# Mutating a minibinder against a DUF5753 domain-containing protein

The target is a DUF5753 domain-containing protein from Nocardiopsis aegyptia, possibly a single domain of it.

Target sequence: MEFASQTVPGLLQTEDYARDLLRSYYPPMTDEEVERQVQGRLRRQEILRSDTPPLLWFVLDEAVLRRPVGDDSVFRAQLERLVVAGRDRRIKIQVMPFERRAHAGLSGMMVILQLPEERAVYAEAPGTAHITTIEQEVAERMLSFNAICEKALSVEESLQMIASMLGEP

Starting binder sequence: SDEELVEELIDLYSKLIEFRDEVREAGKEEAASKIQDVLEEMYDVLVKFEKVVKANKKPSKKLLKRVFKIRTLVIAVLLFGGN

Predicted complex (target, then binder):
Amino acid sequence: MEFASQTVPGLLQTEDYARDLLRSYYPPMTDEEVERQVQGRLRRQEILRSDTPPLLWFVLDEAVLRRPVGDDSVFRAQLERLVVAGRDRRIKIQVMPFERRAHAGLSGMMVILQLPEERAVYAEAPGTAHITTIEQEVAERMLSFNAICEKALSVEESLQMIASMLGEP
Amino acid sequence: SDEELVEELIDLYSKLIEFRDEVREAGKEEAASKIQDVLEEMYDVLVKFEKVVKANKKPSKKLLKRVFKIRTLVIAVLLFGGN
């Protein structure tokens, strides 16, 4: 949750990306601890395949797409996973490009989680992260989120950017 | 249905217990304590909701609001809390 840690959201991570990311943490975990955390993360992703999956709307900093984790094959597979996820009608992914970052007010990842009856907002800030379902807080966060989304690449442009990166040698 | 929602909440509750334990194992006691607070609220809601559903009664609007809010919060915690 720190400023310097800009990684793919856990619910969108491939197994290999998650494993290599968790192995990079300090203090180091044992292999058994890493595997438990990896499997826990993958198990929680099963929520996306429930009978009433949430609608999810992400704004990611471009740095997420440029900061490698694992070797080339691991990182490229992770980018492929993002393209696949972003084509799911229930998942919107927008990228904040470096050129717009300084003026956007994005200090970390923001995610809107929408269910038929309720909404949650996840927002990262320097040194912290918050999840709220409180209506007033959600409304306030939505104003900021909408302003950030207006400056980010569109959903289509964002997927095209990620896909073009996969075509690079 | 209300019965399917009870089953979903029980499953989410179980997942949240596992997540709390993972967070605690990672040494993040403050985060684990916050998850524990959510578990306690969820348990209270689940007991009340399951009782109504098993009695084949219609839950009040107030109870349903609590059910949907806690479900949404728990899903968000499970999906984003370990990022």
């Amino acid at each position: 949750m720190e400023f310097a840690s800009q990684t793919v959201p856990g619910l969108l991570q491939t197994e290999d990306y998650a494993r290599d990311l968790l192995r990079s943490y300090y203090p180091p975990m044992t292999d058994e601890e890493v595997e438990r955390q990896v499997q826990g993360r993958l198990r929680r992703q099963e929520i996306l395949r429930s009978d009433t999956p949430p609608l999810l709307w992400f704004v990611l900093d471009e740095a997420v797409l440029r900061r490698p984790v694992g070797d080339d094959s691991v990182f490229r597979a992770q980018l492929e996973r993002l393209v696949v996820a972003g084509r799911d009608r229930r998942i919107k992914i927008q990228v904040m490009p470096f050129e717009r970052r300084a003026h956007a007010g994005l200090s970390g990842m923001m995610v809107i989680l929408q269910l038929p009856e309720e909404r949650a907002v996840y927002a990262e800030a320097p040194g912290t992260a918050h999840i709220t379902t409180i209506e007033q807080e959600v409304a306030e966060r939505m104003l900021s989120f909408n302003a950030i989304c207006e400056k980010a690449l569109s959903v289509e442009e964002s997927l095209q950017m990620i896909a073009s990166m996969l075509g690079e040698p | 249905s209300d019965e399917e929602l009870v089953e979903e909440l029980i499953d989410l509750y179980s997942k949240l217990i596992e997540f709390r334990d993972e967070v605690r194992e990672a040494g993040k006691e403050e985060a684990a304590s916050k998850i524990q607070d959510v578990l306690e609220e969820m348990y209270d809601v689940l007991v009340k909701f399951e009782k109504v559903v098993k009695a084949n009664k219609k839950p009040s609007k107030k109870l349903l609001k609590r059910v949907f809010k806690i479900r949404t919060l728990v899903i968000a915690v499970l999906l984003f809390g370990g990022n």

All structures here, and all gains, losses and ties in binding, are computed rather than measured.

## R71Q+L79F

Predicted affinity following R71Q+L79F, both in the binder's third helix, turns out lower. Neutral Q71 loses the salt bridge that arginine makes with target E117. F79 keeps leucine's contacts with target L11 and I47 and adds L48 and L113, so wider packing does not ensure a better design. The starting design stays the best so far.

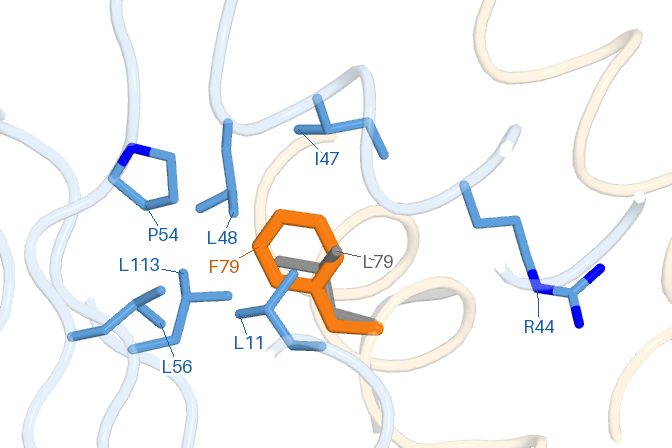
L79F near target L11, I47, L48 and L113, with the old side chain gray, the new one orange and target residues blue. Each close-up shows one of several predicted models, with close polar atoms joined by dashes; the text goes by what most predictions agree on, which may be fewer bonds.

## T72V+L79F

With T72V+L79F installed, the design is expected to be an inferior binder. In the third helix, valine replaces threonine's hydroxyl with a methyl and touches the same target residues. F79 reaches target L113, but binder F80 loses L11 and L113, and binder K69 loses its salt bridge to target E118. These losses may outweigh the new packing.

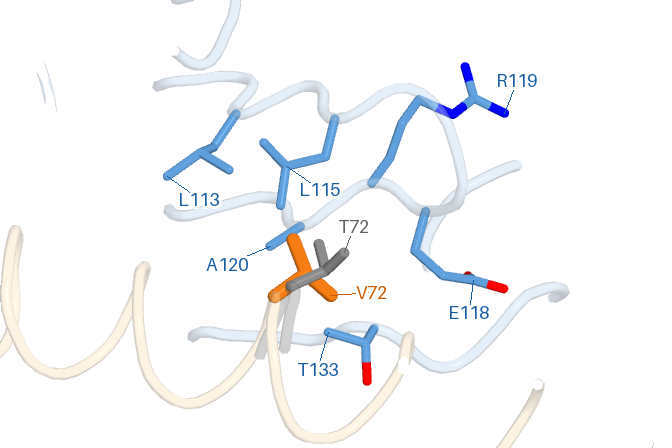
T72V among target L115, E118, R119, A120 and T133.

## R71Y+F80M

Versus the best design so far, R71Y+F80M is predicted to be the weaker binder. Y71 trades the salt bridge with target E117 for contact with L115. At the end of the third helix, F80 occupies a hydrophobic patch formed by target L11, F58, V111, L113 and Y122; the slimmer methionine misses L11 and F58. Either change could be responsible.

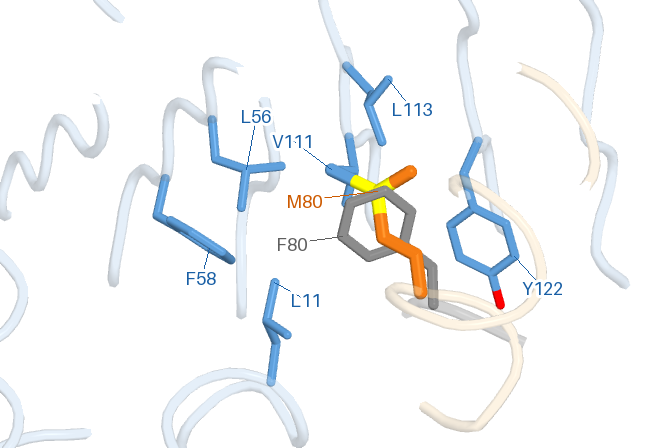
F80M facing target L11, F58, V111, L113 and Y122.

## K15Y+L79F

Computed affinity following K15Y+L79F turns out much lower. In the first helix, K15 only grazes target R43 and E46, whereas tyrosine rests against R43. F79 adds target L48 and P54. Elsewhere, binder E22, T72 and L73 lose contacts with target Q37, R119 and T133, respectively, though these changes hardly explain so large a drop.

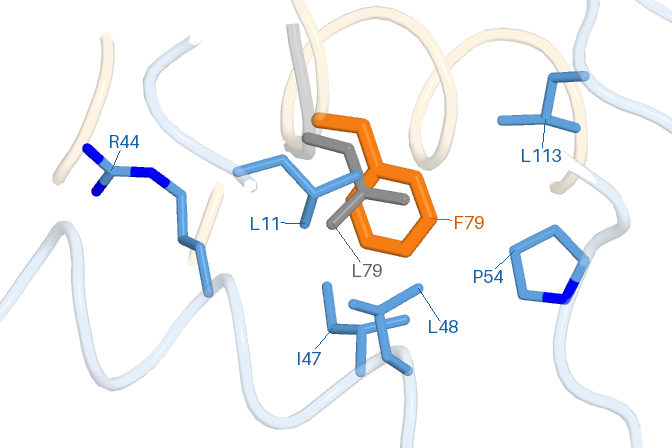
L79F beside target L11, I47, L48 and P54.

## K15Y+L73Y

With K15Y+L73Y installed, the design is predicted to be a superior binder. Y15 lies against target R43 and I47 and hydrogen-bonds to E46, using both its ring and its hydroxyl. In the third helix, Y73 keeps leucine's contact with target T133 and extends to I131. Both rings plausibly cover surface that was underused, and neither can take sole credit. Both mutations are carried forward.

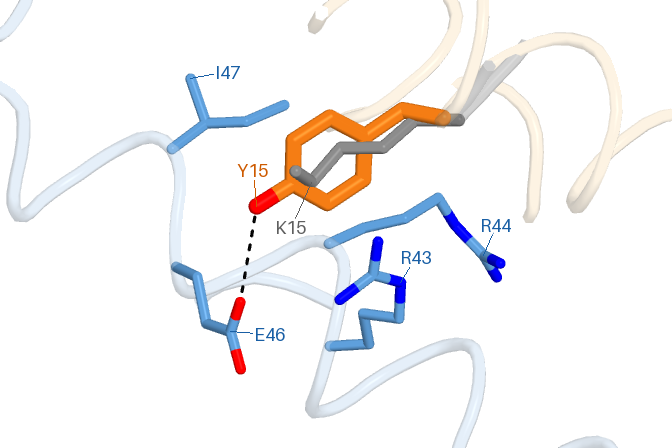
K15Y alongside target R43, R44, E46 and I47.

## L78S+G81L

Against this new best design, L78S+G81L is modelled as much the weaker binder. No reliable bound structure emerges, so only the old contacts offer clues. Binder L78 lies against target R44 and I47, packing that a small, polar serine would probably forfeit. G81, in the binder's terminal loop, just brushes target M1 and E2; leucine there may crowd the interface or restrict the backbone.

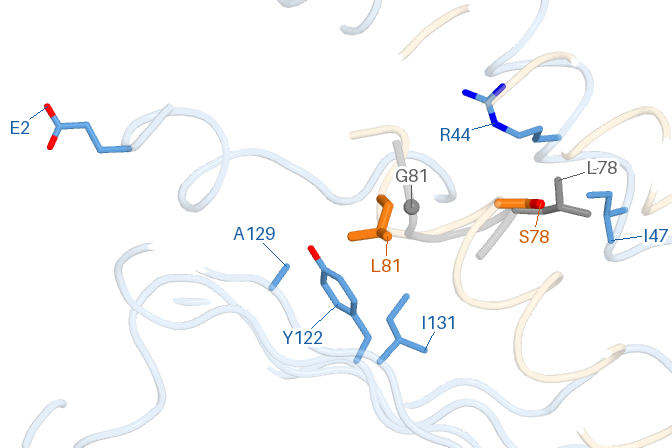
L78S and G81L with target E2, R44, I47, Y122 and I131.

## F19N+L79F

Predicted affinity following F19N+L79F is lower. The ring of F19, in the first helix, rests on target R44, which the smaller asparagine scarcely reaches. F79 gains target L48, P54 and L113 but leaves I47, while binder F80 loses L113 and binder Y15 loses its hydrogen bond to E46. Uncovering R44 may be part of the cost.

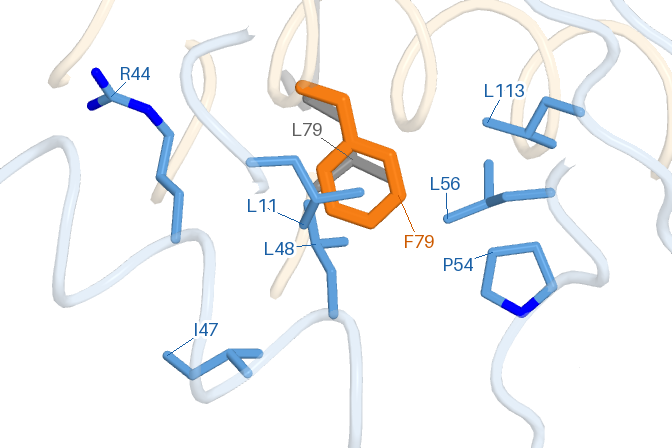
L79F amid target L11, I47, L48, P54 and L113.

## F68R+F80D

Carrying F68R+F80D, the design is expected to be a far inferior binder. R68, in the third helix, touches target E117 as phenylalanine does. D80, however, loses the packing of F80 and only skims target Y122, A129 and I131, and the binder shifts position. The likely cause is that a short, charged side chain is costly to bury against nonpolar residues.

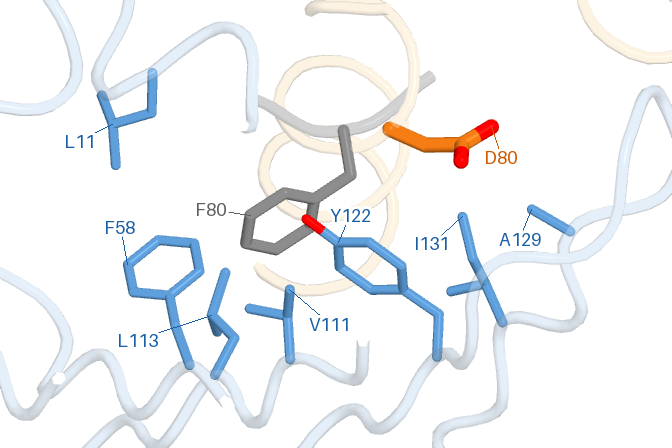
F80D with target L11, F58, V111, L113, Y122 and I131.

## Y15K+N83H

Versus the best design so far, Y15K+N83H is predicted to be about as good a binder. K15 gives up target I47 but lies along R43 and R44 and forms a salt bridge with E46. At the binder's C-terminus, H83 exchanges a hydrogen bond to the backbone of target G10 for contacts with target A4, Y25 and R41. The trades may balance, and neither mutation is kept.

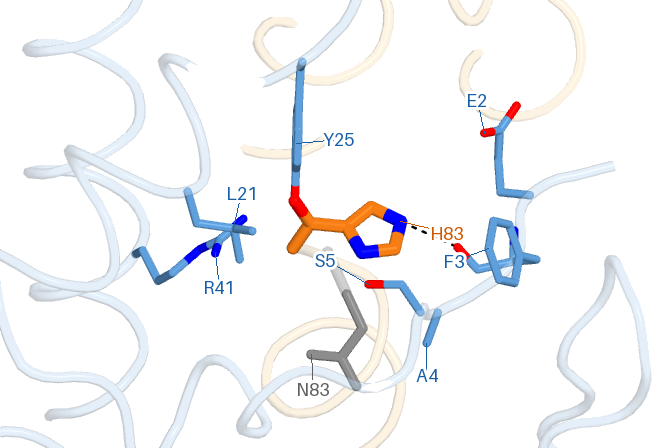
N83H near target A4, Y25 and R41.

## Y15R+F80I

Modelled affinity following Y15R+F80I turns out lower. R15 remains well engaged, touching target I47, pairing with E46 and hydrogen-bonding to the backbone of R43. I80, like methionine earlier, loses target L11 and F58. The repeated pattern suggests that hydrophobicity alone is insufficient here, and that it takes the breadth of a ring to span the patch.

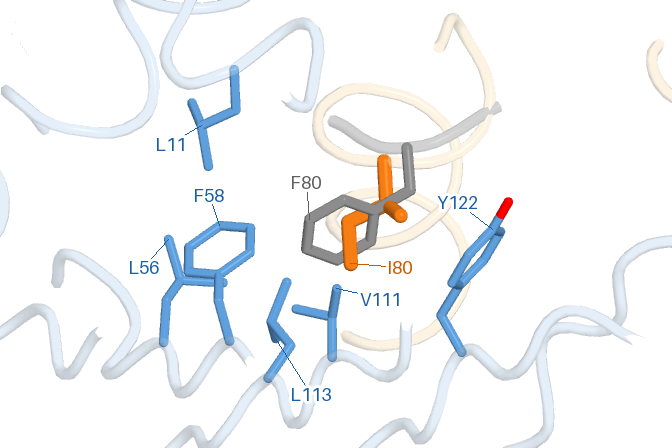
F80I facing target L11, F58, V111, L113 and Y122.

## F68I+G81K

With F68I+G81K installed, the design is predicted to be a far inferior binder. I68 touches target E118 instead of E117, and K81 meets I131. Binder T72 loses target R119 and A120, and a backbone hydrogen bond to target R44 passes from binder L78 to G82. Both variants replacing G81 fare badly, hinting that the loop needs glycine's flexibility, although neither isolates it.

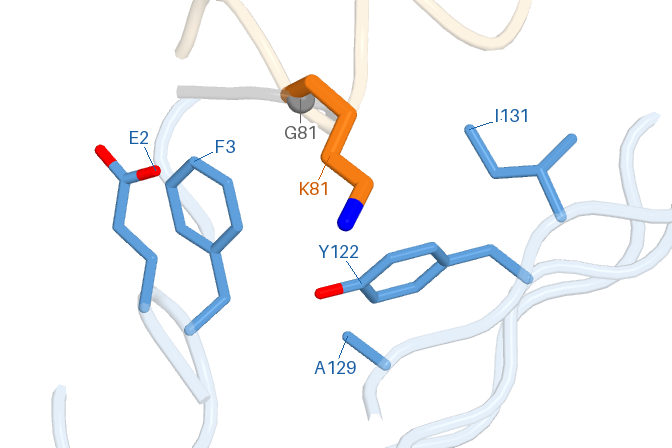
G81K near target E2, Y122, A129 and I131.

## T72R+L78V

Compared with the best design so far, T72R+L78V is expected to bind much more weakly. The binder cannot be placed with confidence. Its T72 is hemmed in by target L115, E118, R119, A120 and T133, probably leaving too little room for arginine. Valine at 78 is also shorter than leucine and less favorable in a helix.

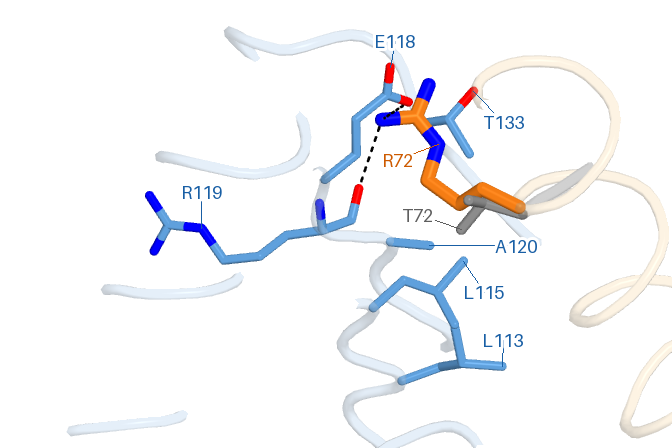
T72R among target L115, E118, R119, A120 and T133.

## E22K+E25Y

Computed affinity following E22K+E25Y turns out far lower, and the bound arrangement is uncertain. In the first helix, E22 and E25 form salt bridges with target R44 and R36, respectively. Reversing one charge and removing the other probably spoils the match with this arginine-rich target helix.

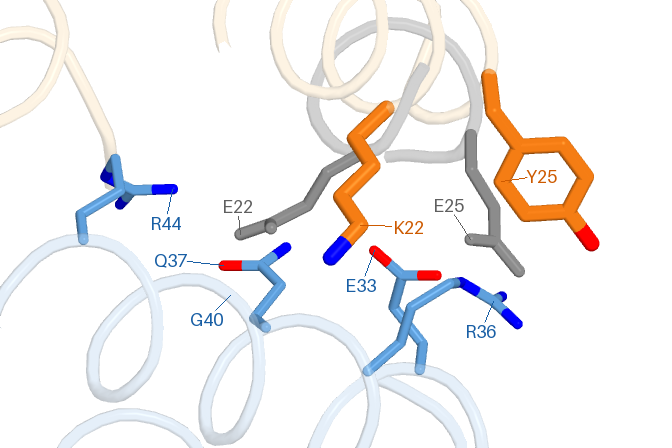
E22K and E25Y opposite target R36, Q37 and R44.

## E22R+E25Q

With E22R+E25Q in place, the design is again predicted to be a far inferior binder, with no dependable model of the complex. Glutamine preserves glutamate's size without its charge, and arginine would bring a positive charge toward target R44. A similar result from different side chains points to electrostatics.

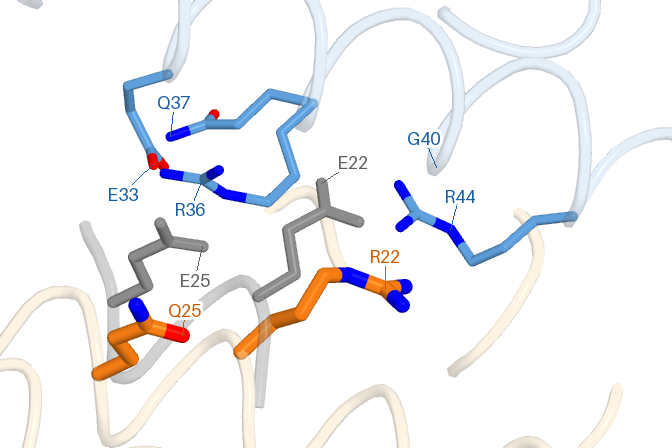
E22R and E25Q opposite target R36, Q37 and R44.

## E18L+F80A

Versus the best design so far, E18L+F80A is modelled as much the weaker binder. Its contacts cannot be assigned reliably. Leucine cannot reproduce the salt bridge from first-helix E18 to target R43, and alanine would leave the patch around target F58 largely bare, so the pair probably weakens two separate anchors.

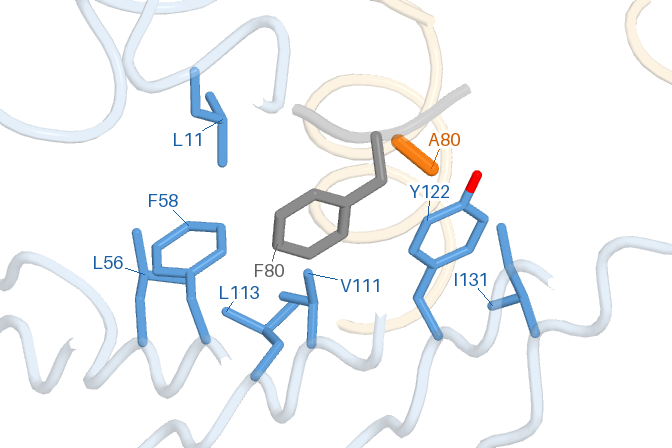
F80A facing target L11, F58, V111, L113 and Y122.

## K65M+N83D

Predicted affinity following K65M+N83D is essentially unchanged. In the third helix, M65 loses lysine's salt bridge to target E135 and finds no lasting partner. D83 keeps the hydrogen bond to target G10 and adds contact with P9, while binder G82 loses its backbone bond to target R41. Both positions appear tolerant, unless the effects cancel. Neither mutation is kept.

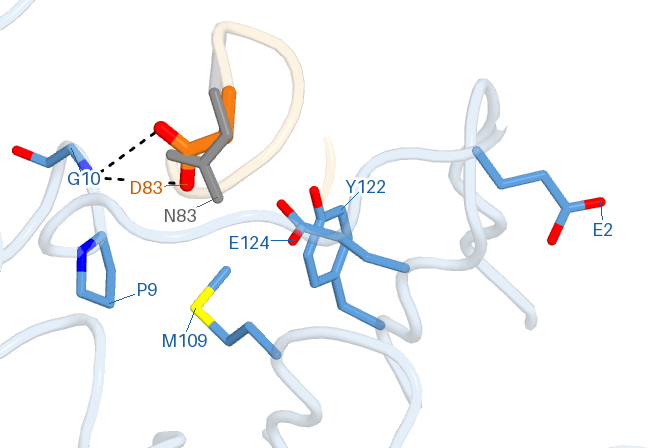
N83D beside target P9, G10 and M109.

## T72V+L79F on the K15Y+L73Y background

With T72V+L79F installed here, the design is expected to be a superior binder. V72 retains threonine's contacts except target T133. F79 keeps target L11 and I47 and spreads onto L48, P54, L56 and L113, although binder F80 loses L113. Both mutations are carried forward.

The same pair lowers predicted affinity in the starting design, so its effect depends on Y15, Y73 or both. This time F79 reaches more of the nonpolar surface, while binder F80 keeps target L11 and binder K69 keeps its salt bridge. The tyrosines may seat the helices in a way that accommodates the new ring.

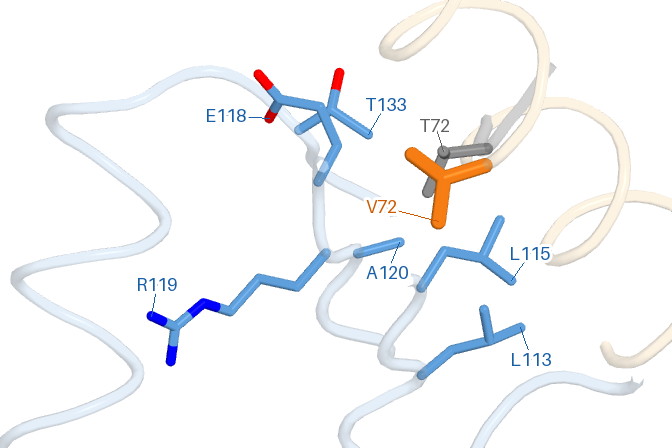
T72V with target L113, L115, E118, R119, A120 and T133.

## I75Y+G82D

Versus the updated best design, I75Y+G82D is predicted to be the stronger binder. In the third helix, I75 touches target L113, whereas tyrosine spans I47, P54 and L115. Binder V72, A76 and F80 take up L113 as F79 releases it, and binder Y15 loses its hydrogen bond to target E46.

In the terminal loop, D82 keeps glycine's backbone hydrogen bond to target R41 and adds salt bridges with R41 and R44. Broader packing and better charge pairing could each contribute. Both mutations are kept.

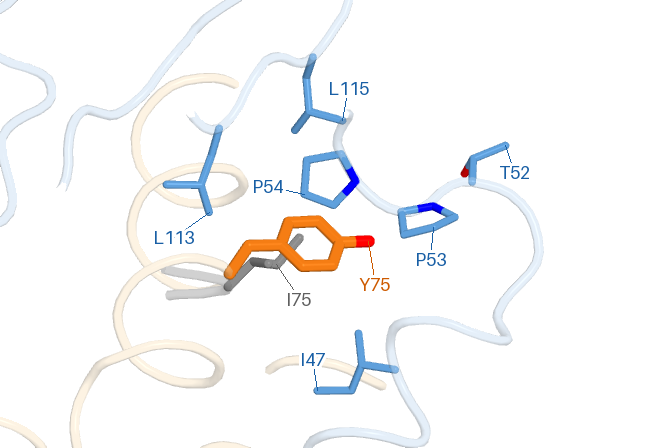
I75Y near target I47, P54, L113 and L115.

## The resulting design

The best design overall carries K15Y+T72V+L73Y+I75Y+L79F+G82D. It is predicted to bind far better than the starting design, and its interface is modelled with confidence.

Final binder sequence: SDEELVEELIDLYSYLIEFRDEVREAGKEEAASKIQDVLEEMYDVLVKFEKVVKANKKPSKKLLKRVFKIRVYVYAVLFFGDN

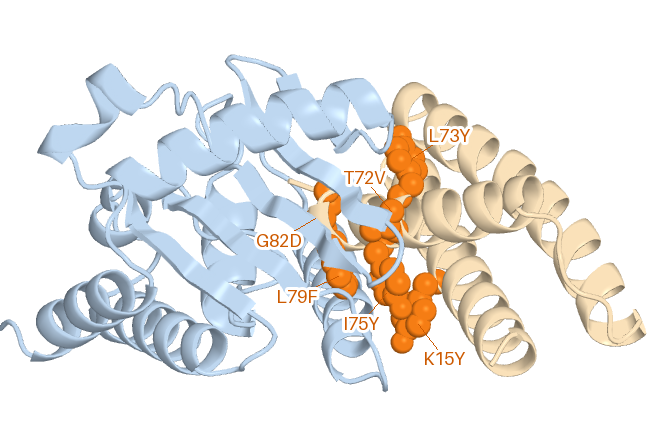
The final complex, with the target pale blue, the binder pale orange and the mutated side chains as orange spheres.

## What this target wants from a binder

The predictions favor a hydrophobic, largely aromatic face on the binder's third helix. Phenylalanine at 80 covers target L11, F58, V111, L113 and Y122, and every variant replacing it fares worse. Tyrosines at 73 and 75 extend that face, along with Y15 from the first helix, while compact valine suits the confined site at 72. Phenylalanine at 79 is conditional: it features in a gain only when joined by V72 on the Y15 and Y73 background.

They also favor acidic side chains opposite the target's arginines: binder E18 with R43, E22 with R44, E25 with R36, and D82 with R41 and R44. Binder F19 and L78 add nonpolar packing against R44. Near target E117 and E118 the charges are reversed, and binder K69 and R71 supply the partners. Binder positions 65 and 83 seem more forgiving.

The largest predicted losses mostly accompany a positive charge at 22 with a neutral residue at 25, a small or acidic residue at 80, arginine at 72, a smaller residue at 78, or replacement of G81. Because the mutations come in pairs, each of these preferences is an inference, and a pair that fares poorly on one background can still improve another.